The starting design was a 63-residue minibinder with three helices, two of which lay against its target, ribosome maturation factor RimM from Taibaiella. All structures and binding effects described here were computed rather than measured, and may be mistaken.

Target sequence: MEYVSIGRISTTHGLDGTLLIRHNLGNKNAFRNIPHIFVEVRRESYIPYFIEEKKGMTEDEILLRLDDVHTVEAAKNLTGKNIYIEEERYAQMKPKGATVNMIGFSVTDKKAGLLGTIEDLFETPGQVLATVRYKDKEVIVPLIDATIVAIDGARRAITVDLPEGLLDVYLG

Starting binder: SKEEAEEILERAKEIFGPENEEVAEELERLLEALRENDDDGRFDREALKAATVIITGFWVRSR

Co-folded model of the target and the binder:
């Protein structure tokens, strides 16, 4: 079984074992259909925790109360650990904003160089589109396998190879 | 704005249309739809997104 990282446990919240989760799912409703998460308690040891309560949802944070984690002491033992869901579950999610985590990423084209930072993202059938402000114009950039050269999450940077002529459409 | 979107679509048609008649026809349909729509810019952005999808799809198929 394969697991996909979706975030980490940031800190405890209150005294009843509630956990503040920082996640990369980009949608405040992303956890709506997630009944449990896996916590990597040590390398390659993923322990399932069923979710009893979900609240405080935002595009990148959520408060979760987990089964069997009902004291602040139990919750503190989990802080700092990464959380996961099954790869199959992740693949079946069609969340608006699955790519919202890339807002703010820099975009560099192999030919044109630095374009700017992603200000908005849209999903269409078959493509993800990003908007960047390039030379004071709002430019729409396709983010698909064919155009993406590399994604560097640590540097929050994407390198693309755009169709020749695409930028000229916006620049005149 | 509608005027900017029209200029962008016209340039897209000039740049990508000669290489592919299907692309030229699809971009012309978008231009006609944009010109007929009095919406205050919501359709403008949708038209540009559609044009990007059309151009990118052709580019992928031609590689």
């Amino acid at each position: 079984m394969e697991y996909v990282s979706i975030g980490r446990i940031s800190t405890t919240h209150g005294l009843d074992g509630t956990l503040l989760i920082r996640h990369n799912l980009g949608n405040k409703n992303a956890f709506r259909n997630i009944p449990h998460i896996f916590v990597e308690v040590r390398r390659e040891s993923y322990i399932p925790y069923f979710i009893e309560e979900k609240k405080g949802m935002t595009e990148d944070e959520i408060l979760l109360r987990l089964d069997d984690v009902h004291t602040v002491e139990a919750a503190k033992n989990l802080t700092g650990k990464n959380i996961y869901i099954e790869e199959e579950r992740y693949a079946q999610m069609k969340p608006k904003g699955a790519t919202v985590n890339m807002i703010g990423f820099s975009v560099t084209d192999k030919k044109a160089g630095l374009l700017g930072t992603i200000e908005d993202l849209f999903e269409t059938p078959g493509q993800v589109l990003a908007t960047v402000r390039y030379k004071d114009k709002e430019v729409i950039v396709p983010l698909i396998d064919a155009t993406i050269v590399a994604i560097d999450g640590a540097r929050r940077a994407i390198t693309v190879d755009l169709p020749e002529g695409l930028l000229d459409v916006y620049l005149g | 704005s509608k005027e900017e979107a029209e200029e962008i679509l016209e340039r897209a048609k000039e740049i990508f249309g000669p290489e592919n008649e299907e692309v030229a026809e699809e971009l012309e349909r978008l231009l006609e739809a944009l010109r007929e729509n009095d919406d205050d810019g919501r359709f403008d952005r949708e038209a540009l997104k559609a044009a990007t999808v059309i151009i990118t799809g052709f580019w992928v198929r031609s590689r």

Below, three-digit residue numbers belong to the target, and lower numbers to the binder unless stated otherwise. Helix 1 set I8, R11, A12, I15 and F16 around the target's V169, near its C terminus. On helix 3, R45 formed a salt bridge with E138, K49 lay on F122 and L129, and T52, V53 and T56 covered Q127, I140, P142 and I144. I55 met L166, W59 rested on A146, T147 and P163, and the terminal R63 hydrogen-bonded to the A146 backbone. Each round altered the best design so far, the incumbent.

In round 1, changing F to Y at position 16, L to M at 48, I to Q at 55 and R to Q at 63 appeared highly detrimental to predicted binding. Y16 traded the phenylalanine's packing for hydrogen bonds to the E164 and L166 backbone. Q55 only grazed L166, and Q63 lost the bond to A146. Polar groups may have been poor replacements for nonpolar cover over L166.

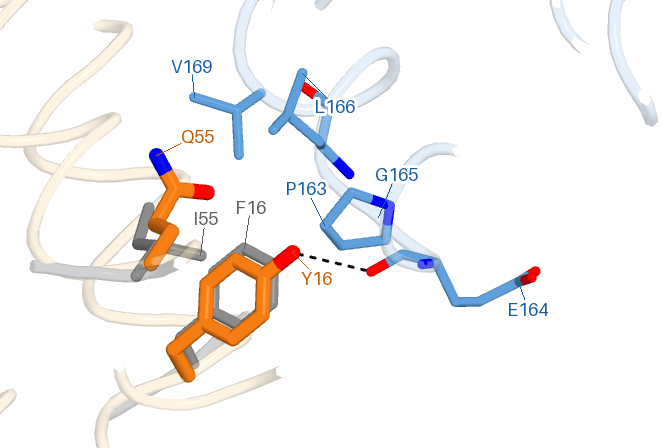
F to Y at 16 and I to Q at 55 near target E164, L166 and V169, with the old binder laid onto the new pose, old side chains gray, new ones orange and target residues blue. Dashes in these pictures mark polar contacts in a single prediction; only those that persist from model to model count as bonds in the text.

In round 2, owing to changes of I to Y at position 15, R to V at 45, W to F at 59 and V to Y at 60, the modelled complex weakened. Y15 kept the isoleucine's partners, but V45 could not pair with E138, and the smaller F59 held only P163. Y60 reached A146, T147, P163 and the D161 backbone, yet the binder shifted, drawing F16 and I55 off L166.

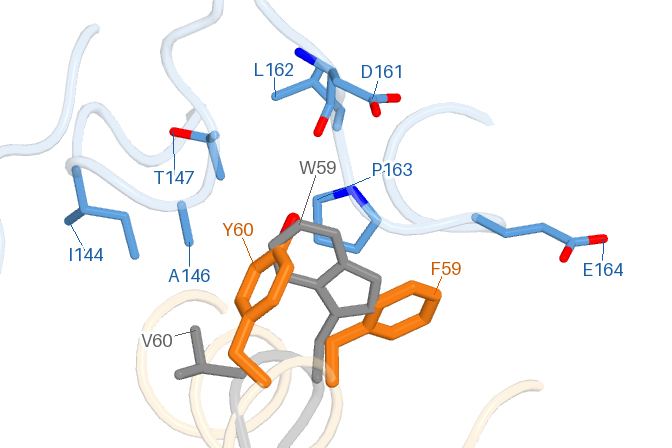
V to Y at 60 and W to F at 59 beside target A146, T147, D161 and P163.

Round 3 changed I to R at position 8, A to E at 12, K to S at 49 and G to E at 57, rendering the binder far less potent in predicted binding. R8 left V169 and bonded to the E138 backbone, while the short S49 lost L129. F16 also lost V169, and I55 lost L166. Placing the charge of E12 against nonpolar V169 plausibly added to the cost.

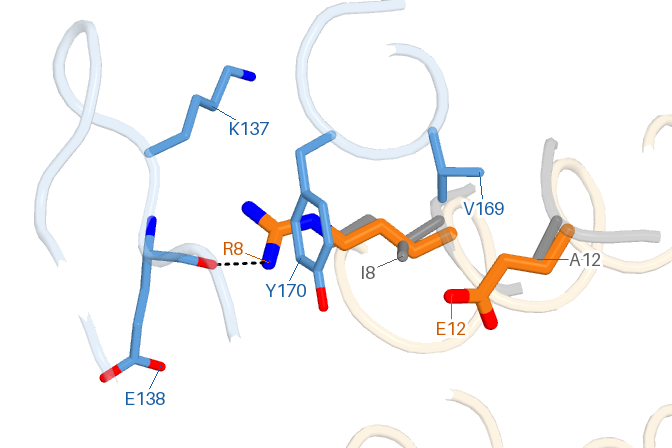
I to R at 8 and A to E at 12 with target E138, V169 and Y170.

For round 4, with L to F at position 30, R to K at 45, K to M at 49 and T to I at 56, the computed effect on binding was unfavorable. K45 and M49 preserved their predecessors' contacts, and F30 lay outside the interface. I56 gave up Q127 and I144 for P163, hinting that the smaller, partly polar threonine better suited this mixed surface.

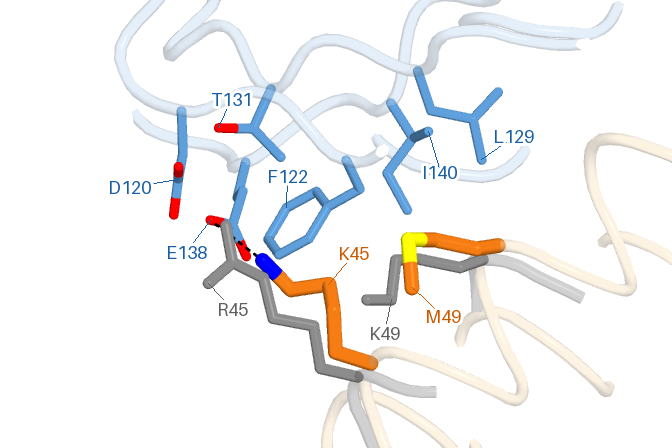
R to K at 45 and K to M at 49 near target F122, L129 and E138.

In round 5, changing A to V at position 12, I to M at 15, F to M at 16 and R to A at 45 appeared detrimental to modelled binding. V12 and M15 still touched V169, but flexible M16 found no lasting contact where the ring had spanned E164, G165, L166 and V169. A45 also forfeited the E138 salt bridge, and either loss could have mattered.

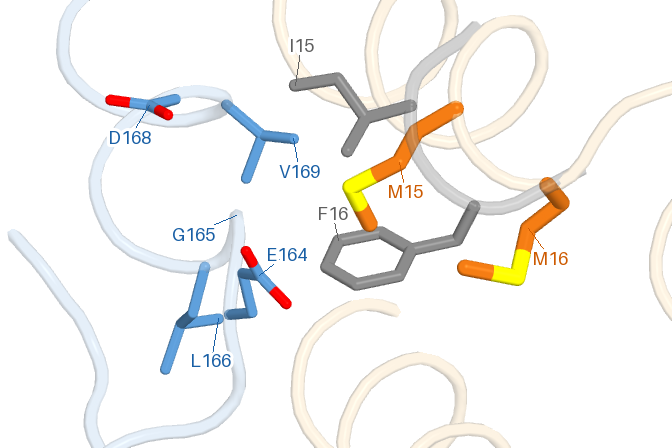
I to M at 15 and F to M at 16 with target G165, L166 and V169.

With round 6's changes of F to Y at position 16, G to M at 57 and R to Y at 63, the complex was predicted to weaken. Y16 again bonded to the target backbone without packing against L166, and Y63 lost the bond to A146. M57 reached the target's G26 and E59, apparently without making up the difference.

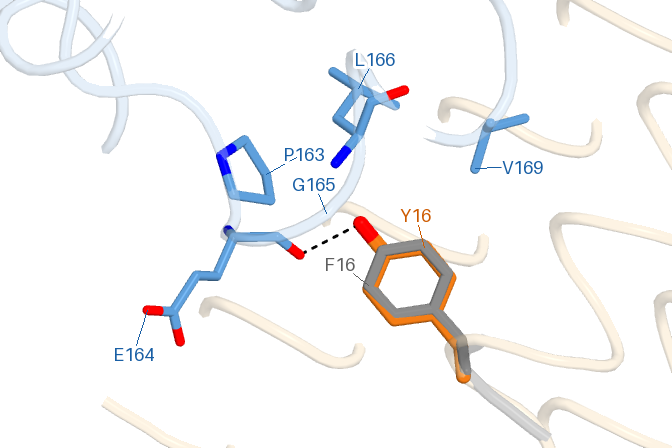
F to Y at 16 near target E164, G165 and L166, with the old binder laid onto the new pose.

Round 7 changed E to R at position 25, A to L at 47, K to R at 49 and F to W at 58, rendering the binder more potent in predicted binding. Only R49 steadily touched the target, lying on F122 and L129 as the lysine had. T52 gained a hydrogen bond to Y170, but that bond had also arisen in weaker variants, and I8, F16 and R45 each lost some packing. The contacts therefore did not explain the gain. All four changes passed into the new incumbent.

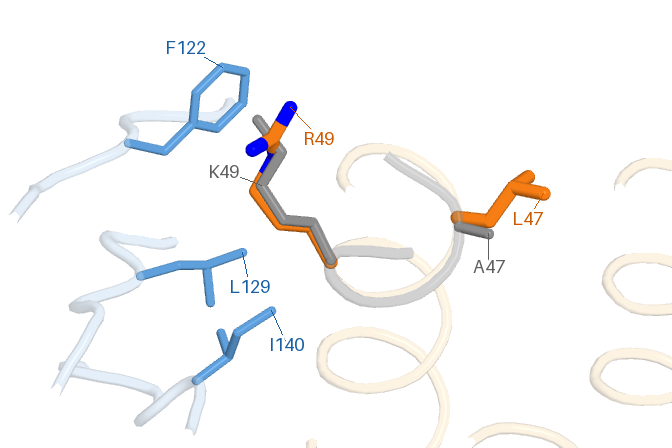
K to R at 49 and A to L at 47 with target F122, L129 and I140.

For round 8, with E to A at position 7, G to P at 41 and E to D at 46, the computed effect on binding was essentially null. None of these positions engaged the target before or after. R49 acquired a salt bridge to D120 without evident net benefit, and the incumbent was retained.

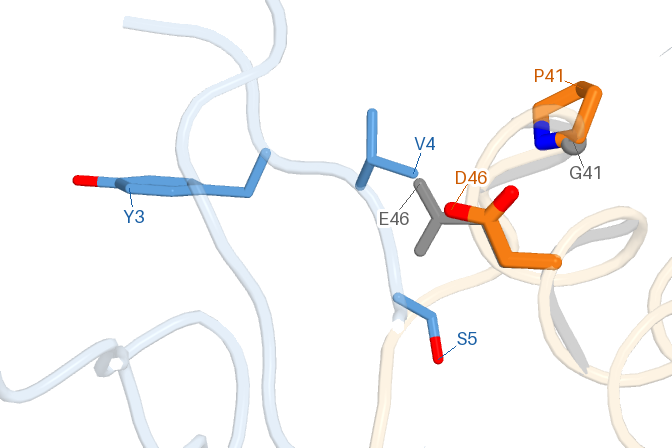
E to D at 46 and G to P at 41 with target Y3, V4 and S5, the old binder laid onto the new pose.

In round 9, changing A to V at position 12, F to Y at 16 and L to A at 48 appeared very harmful to predicted binding. V12 stayed on V169, and the backbone of A48 bonded to Y170, while T56 lost I144. Y16 made backbone hydrogen bonds but surrendered packing against both L166 and V169, again suggesting that this site favored nonpolar contact.

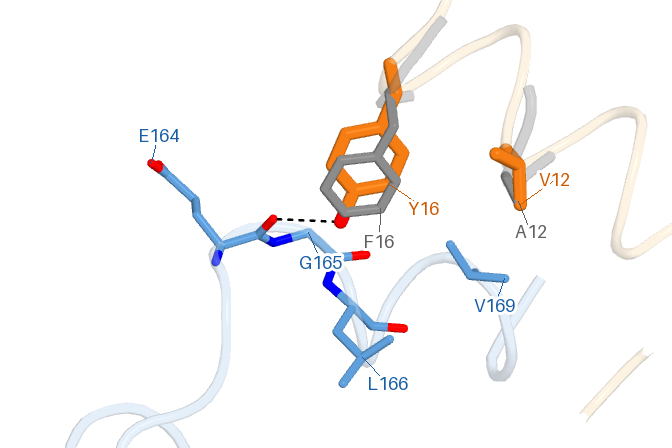
F to Y at 16 and A to V at 12 beside target E164, G165, L166 and V169.

In round 10, owing to changes of R to F at position 11, A to L at 12 and R to A at 49, the modelled complex weakened greatly. F11 could not donate the arginine's hydrogen bond to the V169 backbone, and A49 scarcely reached F122 and L129. The binder moved, and I15 came away from D168 and V169. New contacts from R45 to D120 and F122 seemingly did not compensate.

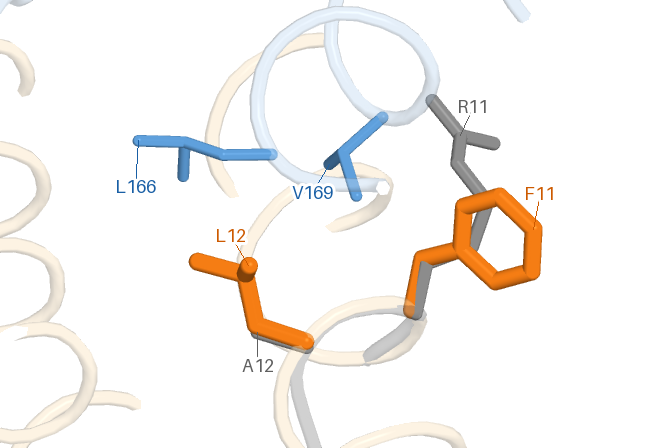
R to F at 11 and A to L at 12 near target L166 and V169, with the old binder laid onto the new pose.

Round 11 changed F to E at position 16, L to R at 48 and V to L at 53, leaving a binder expected to bind far less well. It could not be placed reliably on the target, so its contacts were unknown. Charges at positions that had faced L166, V169 and I140 were a plausible cause.

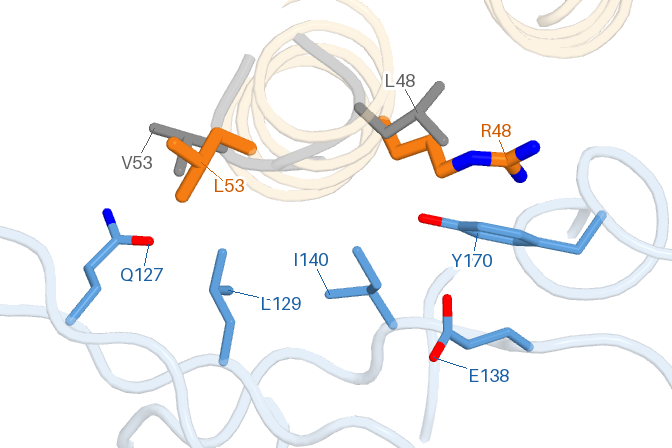
V to L at 53 and L to R at 48 with target Q127, L129, I140 and Y170.

For round 12, with R to F at position 11, A to D at 12, I to E at 15 and T to S at 52, the predicted effect was strongly unfavorable. No dependable binding arrangement emerged. In the incumbent's geometry, the new carboxylates would have faced nonpolar V169 and acidic D168, probably a poor match. Serine also lacked a methyl group that may have helped T52 fit against I140 and P142.

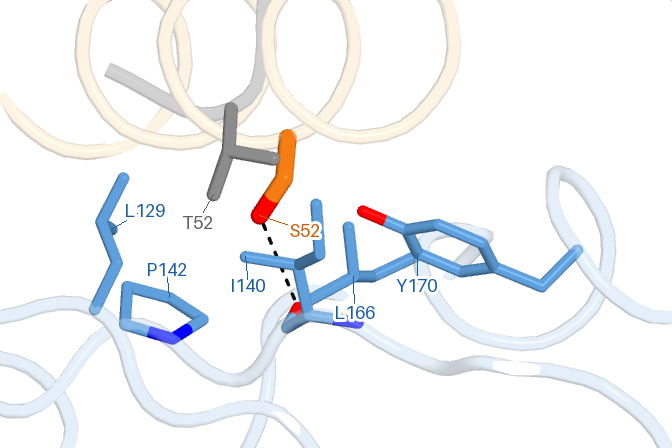
T to S at 52 with target I140, P142 and Y170.

In round 13, changing R to Y at position 11, L to V at 48 and V to R at 53 appeared severely detrimental to computed binding. Y11 lay against D168, V169 and G172 but lacked the arginine's backbone hydrogen bond. V48 settled on I140 and R53 stayed with Q127, whereas I15 lost V169 and T52 lost P142, suggesting a poorer fit along both helices.

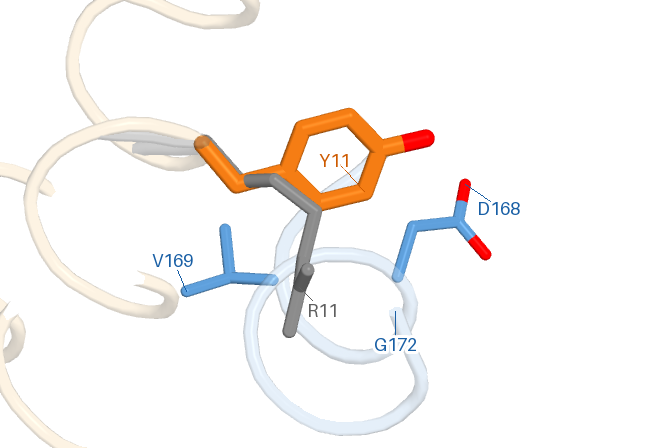
R to Y at 11 beside target D168, V169 and G172, with the old binder laid onto the new pose.

Following round 14's changes of I to T at position 8, I to W at 15 and L to I at 48, the predicted complex weakened. T8 exchanged Y170 for V169, W15 extended to G165, and I48 made fuller contact with I140 and Y170. With contacts mostly kept or gained, the decline had no clear structural explanation.

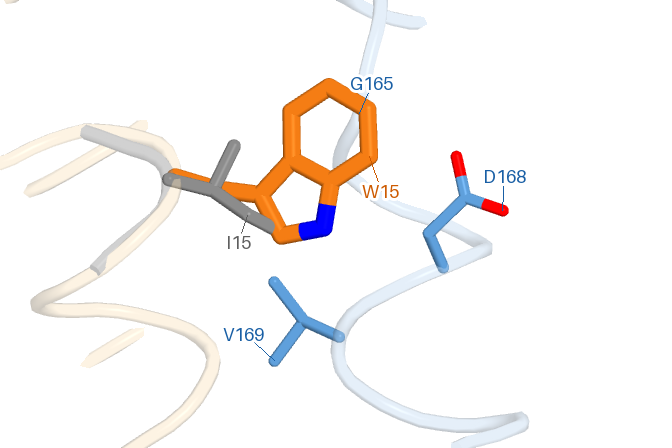
I to W at 15 near target G165, D168 and V169, with the old binder laid onto the new pose.

Round 15 changed I to M at position 8, F to W at 16, I to E at 55 and V to T at 60, rendering the binder much less potent in modelled binding. Its position on the target was uncertain. F16 and I55 had both covered L166, so a bulkier ring together with a charge may have disrupted that patch.

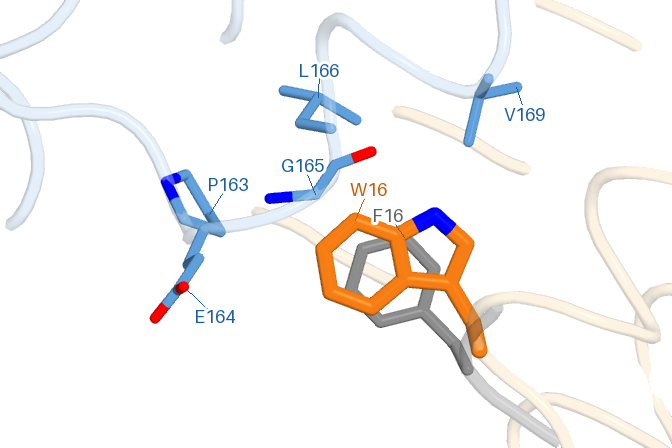
F to W at 16 near target G165, L166 and V169, with the variant laid onto the earlier design's pose.

For round 16, with E to K at position 19, E to D at 46 and G to R at 57, the computed effect on binding was favorable. K19 and D46 made no lasting target contact, and R57 merely brushed Q127. R49 formed the D120 salt bridge, as it had without net benefit in round 8, which also carried D46. Replacing glycine may have steadied helix 3, or added positive charge may have suited the acidic site, but neither was tested alone. This variant became the incumbent.

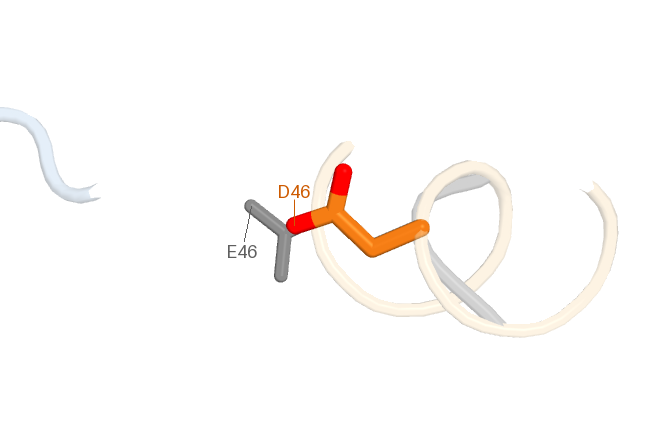
E to D at 46, with the old binder laid onto the new pose and no target residue near enough to draw.

In round 17, changing E to Q at position 26, R to H at 29, R to K at 49 and R to Q at 57 appeared largely inconsequential for predicted binding. Positions 26 and 29 remained outside the interface, and Q57 still skimmed Q127. K49 lost D120 and I140 but held F122 and L129, suggesting that the latter contacts mattered more. The incumbent was kept.

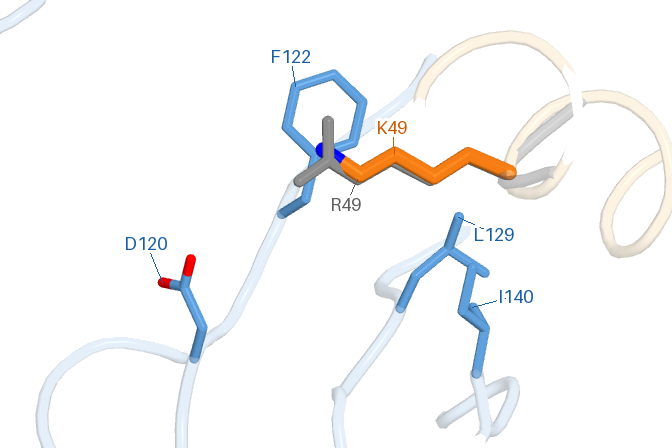
R to K at 49 with target D120, F122, L129 and I140.

In round 18, owing to changes of I to M at position 15, L to W at 48 and V to Y at 60, the modelled complex weakened sharply. M15 lost V169, and W48 rested on I140. As in round 2, Y60 reached the D161 backbone, the binder shifted and F16 left L166. W59 also lost A146, so the added bulk may have pushed helix 3 out of place.

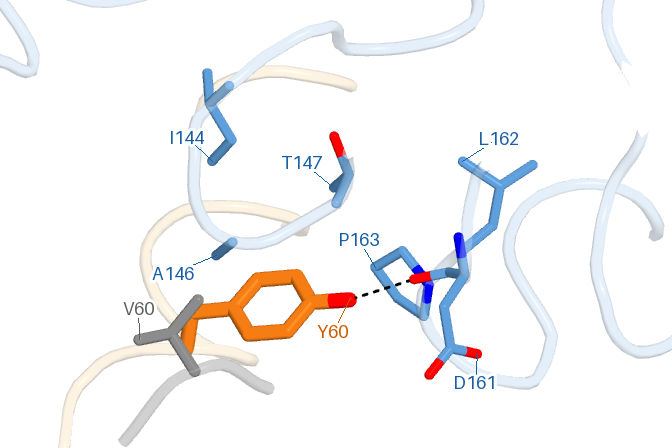
V to Y at 60 beside target A146, T147, D161 and P163.

Round 19 changed R to A at position 11, A to N at 12, V to A at 53 and R to Q at 63, making the binder less potent by prediction. Removing the arginines eliminated their hydrogen bonds to the V169 and A146 backbone. A53 bonded to Q127 through its own backbone but lost the valine's packing on Q127 and L129. These losses may have permitted the accompanying shift, in which I55 left L166.

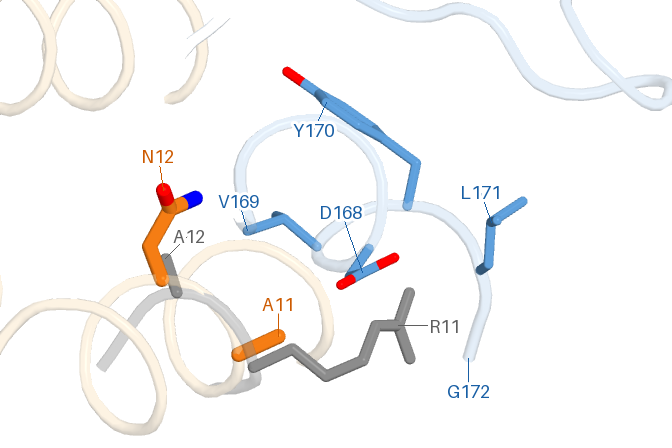
R to A at 11 and A to N at 12 near target D168, V169 and G172.

The best design overall was the round 16 incumbent, which had a confidently modelled interface and was predicted to bind far better than the start. It combined R25, L47, R49 and W58 from round 7 with K19, D46 and R57 from round 16.

Final binder: SKEEAEEILERAKEIFGPKNEEVARELERLLEALRENDDDGRFDRDLLRAATVIITRWWVRSR

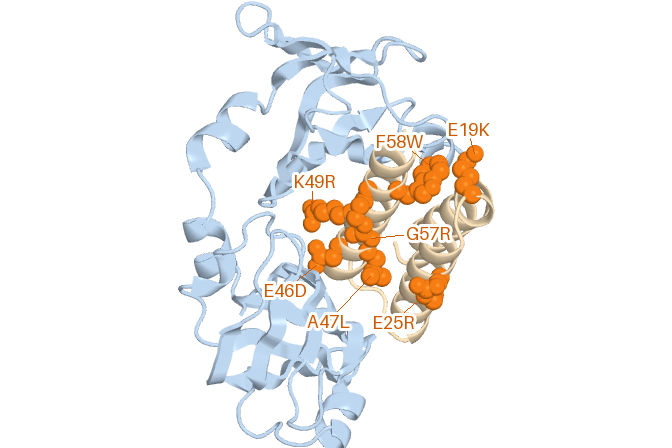
The whole final complex, with the target pale blue, the binder pale orange and side chains that differ from the start as orange spheres.

Taken together, the predictions favored nonpolar cover over the target's L166, V169 and Y170, supplied by I8, a small A12, I15, F16 and I55. Along helix 3 they favored a long basic side chain at 49 over F122 and L129, compact T52, V53 and T56 across the surface from Q127 to I144, and W59 against A146, T147 and P163. Arginines at 11 and 63 added hydrogen bonds to the target backbone. Both improvements left this set nearly intact and mainly altered positions with little or no target contact.

The predictions disfavored variants that brought charged or polar groups onto the nonpolar patch, cut position 49 down to serine or alanine, or placed tyrosine at 60. Every variant replacing F16 or the lightly contacting L48 also fared worse, even when it gained hydrogen bonds or packing. Because changes always came in groups, these preferences were inferences about each position, but they consistently favored preserving the fit around L166 and V169 over adding contacts at its expense.